Engineer: What surface of the target, an RNA-binding protein from Gammaproteobacteria, does this 79-residue minibinder cover?

The target sequence: MSAYLVTLPEAEIPGISGVSADYFCADKENADICAELVRKGEKQASCSMKYWYQTGGKEGPEPMPQVGHLQVVTDWAGVPVAITQMTRVTEARFSDVTAEFAAAEGEGDKSLRWWRNAHWQFFSAECEELGIEMSEDTVLVLEHFRTVWAKPA

The starting binder: KMTFVELFRKIMESGDIELFRENFDEFFDLFMEDAEKYSKHRLNRLLERAKERAIEKFKKRLFEFFEEFFEDYFERKRR

Analyst: It covers a largely hydrophobic patch of strands and loops, including the target's Ile16, Val19, Ala21, Val72, Ile83 and Trp149. Beside that lies an acidic area around the target's Asp22, Glu59 and Glu62. Binder helices 1, 2 and 4 lay phenylalanines on the hydrophobic patch, while helix 3 brings arginines to the acidic area. All the structures and binding outcomes here are computed, not measured.

Engineer: The first trial changes binder Lys10 to Glu. What happens?

Analyst: Predicted affinity rises, and this design becomes the current lead. Position 10 is in helix 1, and neither lysine nor glutamate keeps a lasting contact with the target. Reversing the charge might alter the binder's own electrostatics, but the contacts don't explain the gain.

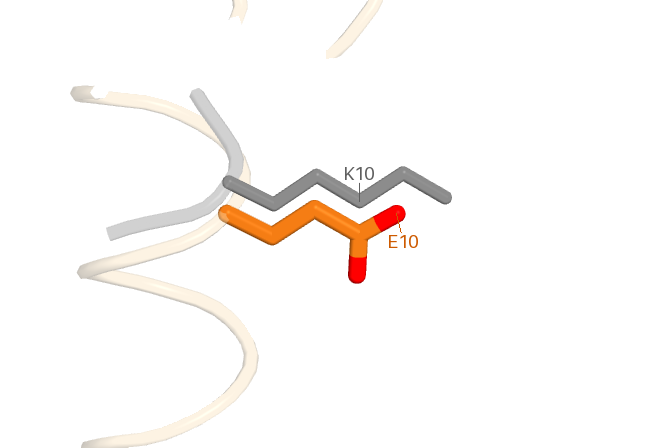
Binder Lys10 to Glu, with the old side chain gray and the new one orange; target residues, blue in close-ups, are too distant to appear. The close-ups each come from a single predicted structure, whose polar contacts are dashed; the text follows the consensus of the predictions, so the two can differ.

Engineer: What about Arg42 to His, in helix 3?

Analyst: The predicted effect is negative, so arginine stays. Arg42 forms a salt bridge with target Asp22. Histidine still meets that aspartate, but through a hydrogen bond, and binder Ser39 loses its hydrogen bond to target Glu62. Being shorter and mostly neutral, histidine is probably a poorer partner for this acidic area.

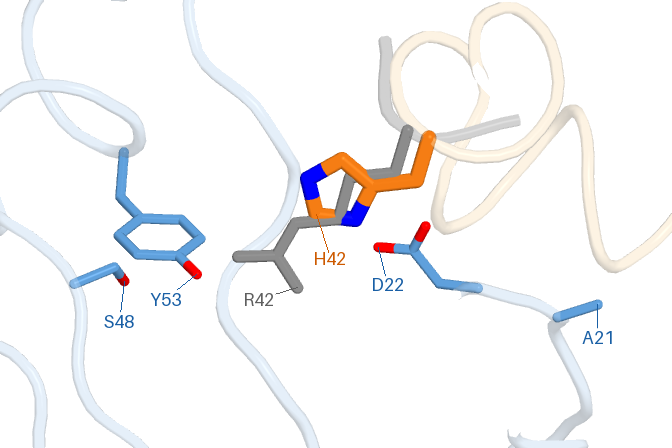
Binder Arg42 to His, with target Ala21, Asp22, Ser48 and Tyr53.

Engineer: How does Phe4 to Tyr fare in helix 1?

Analyst: That design is expected to be a much weaker binder and is dropped. Either ring rests against target Val19, and binder Arg42 even gains a salt bridge to target Glu143, so the contacts alone don't account for the loss. One possibility is that the added hydroxyl sits in nonpolar surroundings, where it gives up water without finding a new partner.

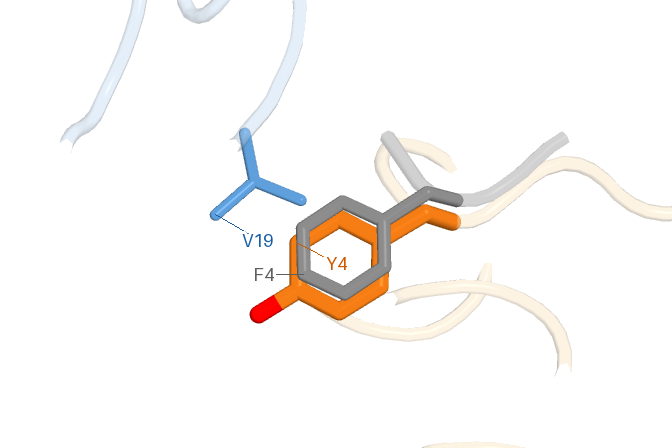
Binder Phe4 to Tyr, beside target Val19.

Engineer: And Phe31 to Trp, in helix 2?

Analyst: Predicted affinity falls sharply, and the current lead stands. Phe31 spans the target's Val19, Ala21 and Val72. Tryptophan keeps the first two and reaches target Ser20, but loses Val72. The larger ring seems unable to settle into a space that fits phenylalanine.

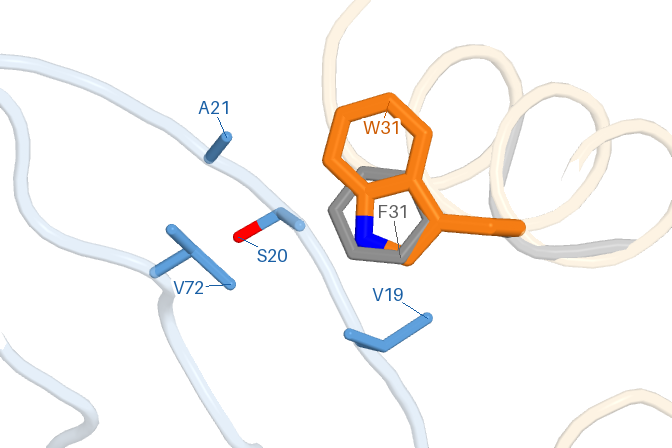
Binder Phe31 to Trp, among target Val19, Ser20, Ala21 and Val72.

Engineer: In the same helix, what does Ala35 to Met do?

Analyst: The predicted effect is neutral, so the edit isn't kept. The backbone of Ala35 hydrogen-bonds to the backbone of target Val19. With methionine, that bond gives way to contact with target Ser20 and Ala21, and the added packing may roughly offset its loss.

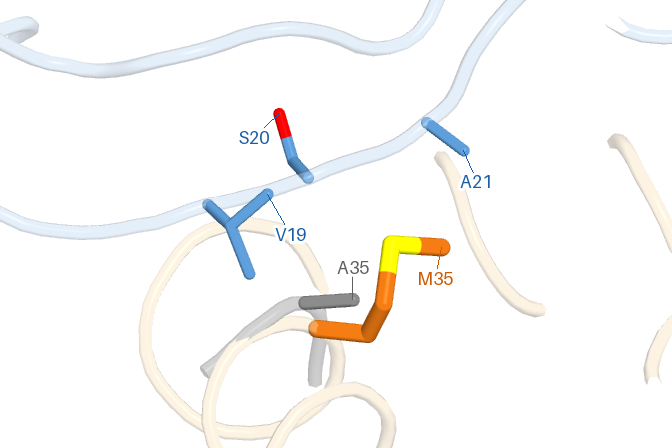
Binder Ala35 to Met, with target Val19, Ser20 and Ala21.

Engineer: What comes of Arg49 to Lys, in helix 3?

Analyst: Predicted affinity holds about level, and arginine remains. Both residues lie against target Tyr23 and Trp76, and binder Arg45 picks up a hydrogen bond to that tyrosine. Either long, positively charged side chain appears to suit these aromatic rings.

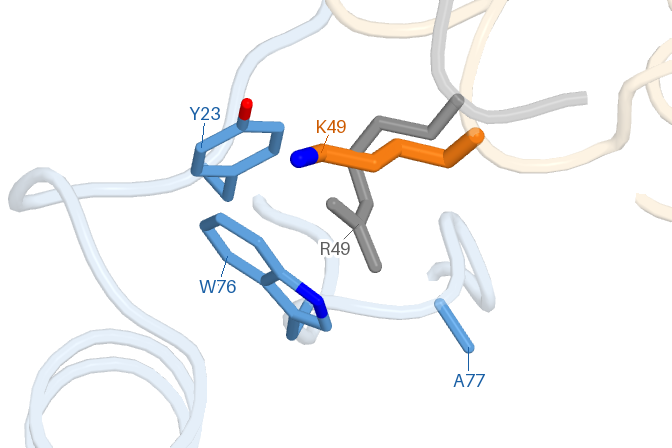
Binder Arg49 to Lys, near target Tyr23, Trp76 and Ala77.

Engineer: How does the trial of Phe31 to Tyr turn out?

Analyst: It is predicted to weaken binding greatly, so phenylalanine stays. Tyrosine keeps target Val19 and Val72 but loses Ala21, and binder Leu46 parts from target Thr74. Each replacement at position 31 thus gives up a different part of the hydrophobic site. That suggests a snug fit, with little room for either a hydroxyl or a second ring.

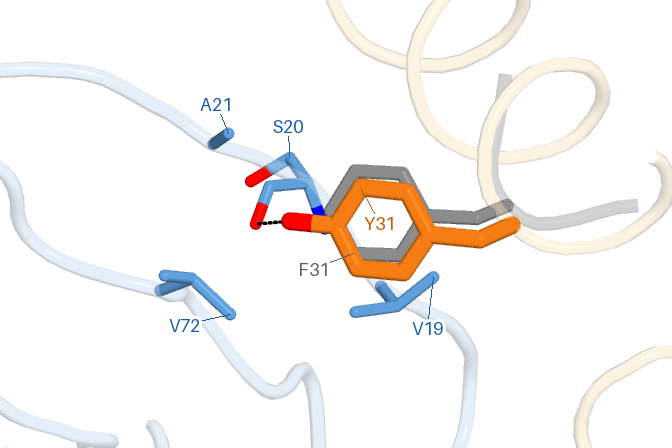
Binder Phe31 to Tyr, among target Val19, Ser20, Ala21 and Val72.

Engineer: What about Phe66 to Ile, in helix 4?

Analyst: It is expected to bind about as well as the current lead, and isn't adopted. Phe66 contacts target Val72 and Ile83, whereas isoleucine only grazes Ile83. Elsewhere, binder Arg9 gains a hydrogen bond to the backbone of target Ile13. Either that compensates, or this ring contributes less than its contacts suggest.

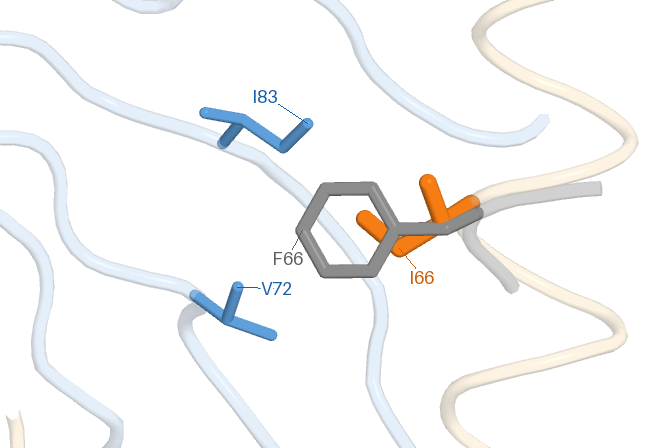
Binder Phe66 to Ile, beside target Val72 and Ile83.

Engineer: What follows from Lys40 to Tyr, at the start of helix 3?

Analyst: Predicted affinity falls, so lysine is retained. Tyrosine keeps the contact with target Glu59 and adds a backbone hydrogen bond to target Glu62, but the binder shifts on the surface. Binder Arg42 trades its salt bridge with target Asp22 for one with Glu143, and binder Arg61 lets go of target Ala77 and Val79. The new contacts apparently don't repay those losses, and removing a positive charge near glutamates may also cost something.

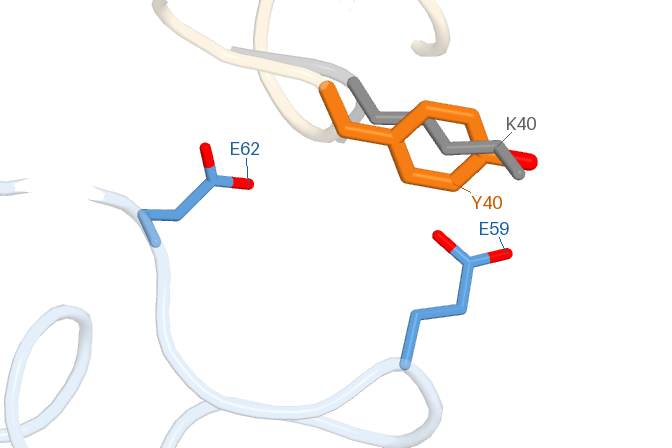
Binder Lys40 to Tyr, with target Glu59 and Glu62.

Engineer: And next door, His41 to Pro?

Analyst: This edit is predicted to strengthen binding, and it joins Glu10 in the current lead. Histidine only brushes target Glu62. Proline lightly touches both Glu59 and Glu62, while binder Lys40 loses its contact with target Glu59. Such faint contacts explain little. Proline restricts the backbone and is often comfortable in a helix's first turn, so it may help set the start of helix 3.

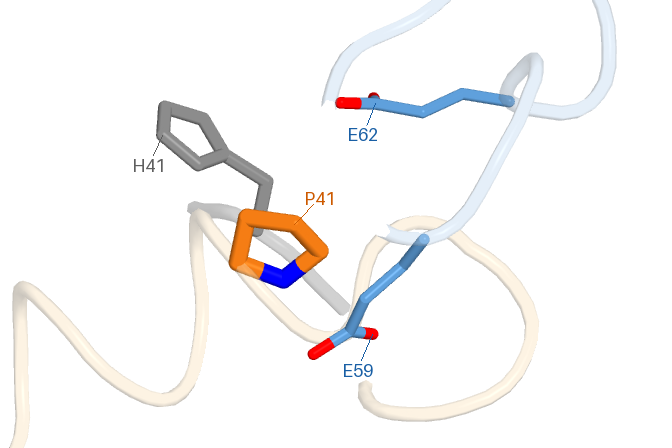
Binder His41 to Pro, with target Glu59 and Glu62.

Engineer: What does Glu68 to Ala do in helix 4?

Analyst: The predicted effect is positive, so Ala68 is carried forward too. Glutamate lies against target Trp149 and forms a salt bridge with target Lys151. Alanine keeps only the tryptophan contact, and binder Tyr73 loses touch with target Ala11. Exposed salt bridges often yield little because water competes for both charges. A small, nonpolar, helix-favoring residue may simply sit better beside the tryptophan.

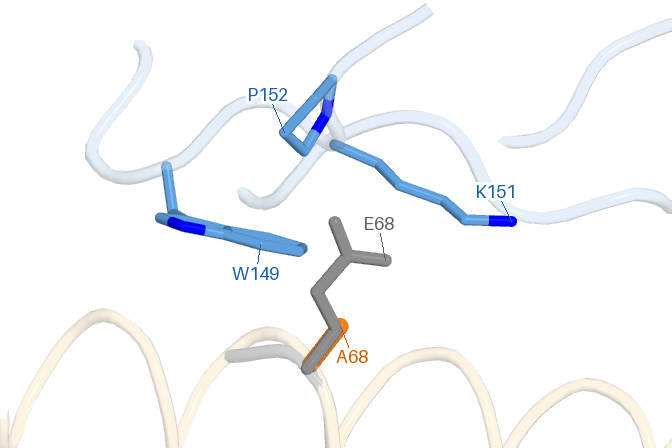
Binder Glu68 to Ala, near target Trp149, Lys151 and Pro152.

Engineer: How does Arg42 to His fare on this updated design?

Analyst: Predicted affinity falls steeply, and the edit is again discarded. The salt bridge to target Asp22 once more becomes a hydrogen bond, and arginine's hydrogen bond to target Tyr53 disappears. Binder Phe31, Ala35 and Tyr38 also lose contact with target Ser20. Both trials point to a need for arginine's reach and charge, and the wider loosening may explain the larger penalty here.

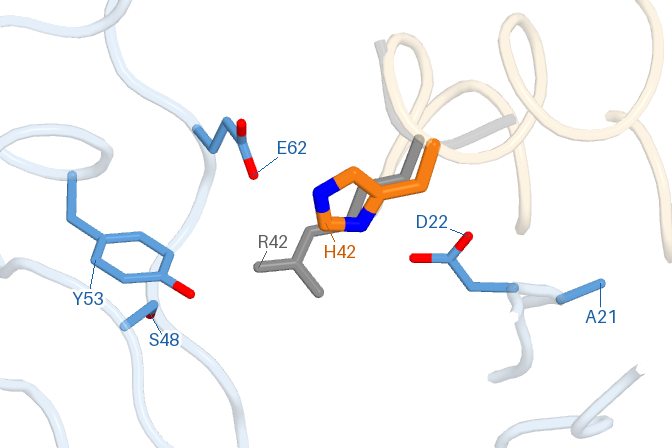
Binder Arg42 to His, with target Ala21, Asp22, Ser48, Tyr53 and Glu62.

Engineer: What about Leu19 to Phe, in the binder's helix 2?

Analyst: Predicted binding is essentially unchanged, so leucine stays. Neither side chain consistently reaches the target. Binder Tyr73 gains a contact with target Leu8, with no evident benefit.

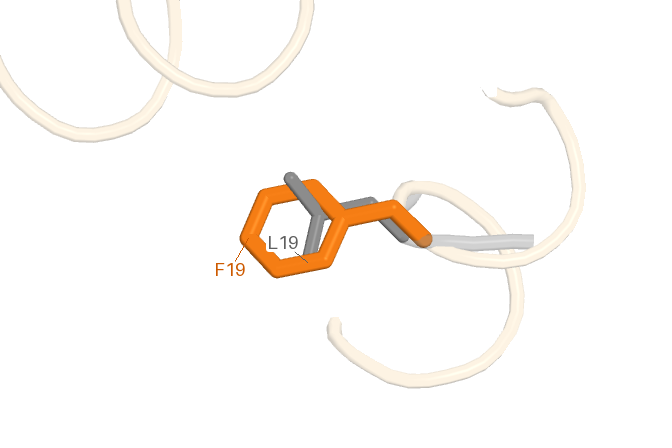
Binder Leu19 to Phe, with no target residue near enough to draw.

Engineer: And Ala50 to Val, in helix 3?

Analyst: The predicted effect is negligible, and the current lead stands. Neither residue engages the target steadily. Elsewhere, binder Arg9 gains contacts with target Ile13 and Ile16, and binder Tyr38 bonds to the backbone of target Ser17, while helix 2 loses contacts with target Val19 and Ser20. These changes may cancel out.

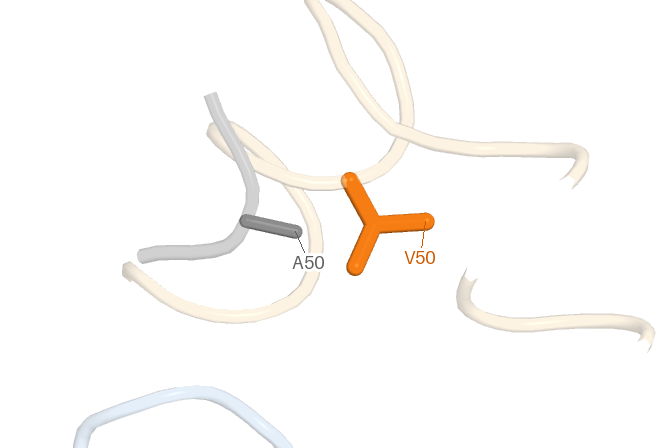
Binder Ala50 to Val, with the old binder overlaid on the new pose and no target residue close enough to show.

Engineer: What happens with Arg61 to Met, in helix 4?

Analyst: The result is expected to be a weaker binder, so it is set aside. Both side chains run along the target loop of Gly78, Val79 and Pro80, but only arginine hydrogen-bonds to the backbone of target Ala77. Binder Arg49 also loses contact with target Tyr23. Methionine can mimic arginine's nonpolar stem, so the missing polar tip is the likely cause.

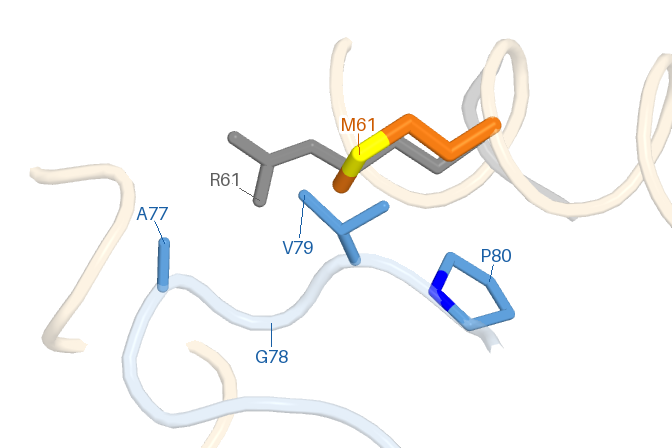
Binder Arg61 to Met, along target Ala77, Gly78, Val79 and Pro80.

Engineer: How about Ser39 to Tyr, in the loop between helices 2 and 3?

Analyst: It is predicted to weaken binding, and serine is kept. Serine hydrogen-bonds to target Glu62, whereas tyrosine merely skims target Glu59 and Pro63. Nearby, binder Ala35 loses its hold on target Val19 and Ser20, and binder Tyr38 swaps target Ser20 for Ser17 and Gly18. The bulky ring probably cannot place its hydroxyl where serine does, and disturbs its neighbors.

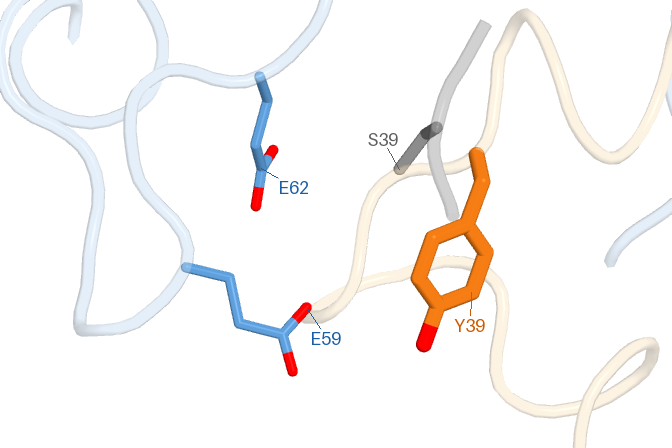
Binder Ser39 to Tyr, with target Glu59 and Glu62.

Engineer: Which design comes out best overall?

Analyst: The one combining Lys10 to Glu, His41 to Pro and Glu68 to Ala. It is expected to be a much stronger binder than the starting design, and its interface is predicted with confidence.

Its sequence: KMTFVELFREIMESGDIELFRENFDEFFDLFMEDAEKYSKPRLNRLLERAKERAIEKFKKRLFEFFEAFFEDYFERKRR

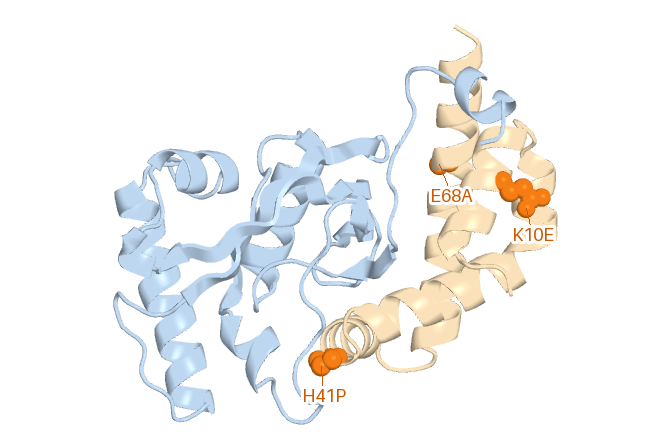
The whole final complex, with the target pale blue, the binder pale orange, and the changed side chains Glu10, Pro41 and Ala68 as orange spheres.

Engineer: So what does this target want from a binder?

Analyst: On the hydrophobic patch, the predictions favor phenylalanine at binder positions 4 and 31. Binder Phe8, Phe65 and Phe69 also cover that patch, though no trial tests them, and position 66 tolerates isoleucine. Around it, they favor well-placed polar groups: binder Arg42 for target Asp22, a small Ser39 for target Glu62, and Arg61 for the backbone of target Ala77. Binder position 49 accepts arginine or lysine.

They also favor alanine at binder position 68 beside target Trp149, proline at 41 near the start of helix 3, and glutamate at 10, outside the contact surface. They argue against adding a hydroxyl at 4 or 31, enlarging the ring at 31, putting tyrosine at 39 or 40, and trading the charged tips of Arg42 and Arg61 for shorter, neutral side chains.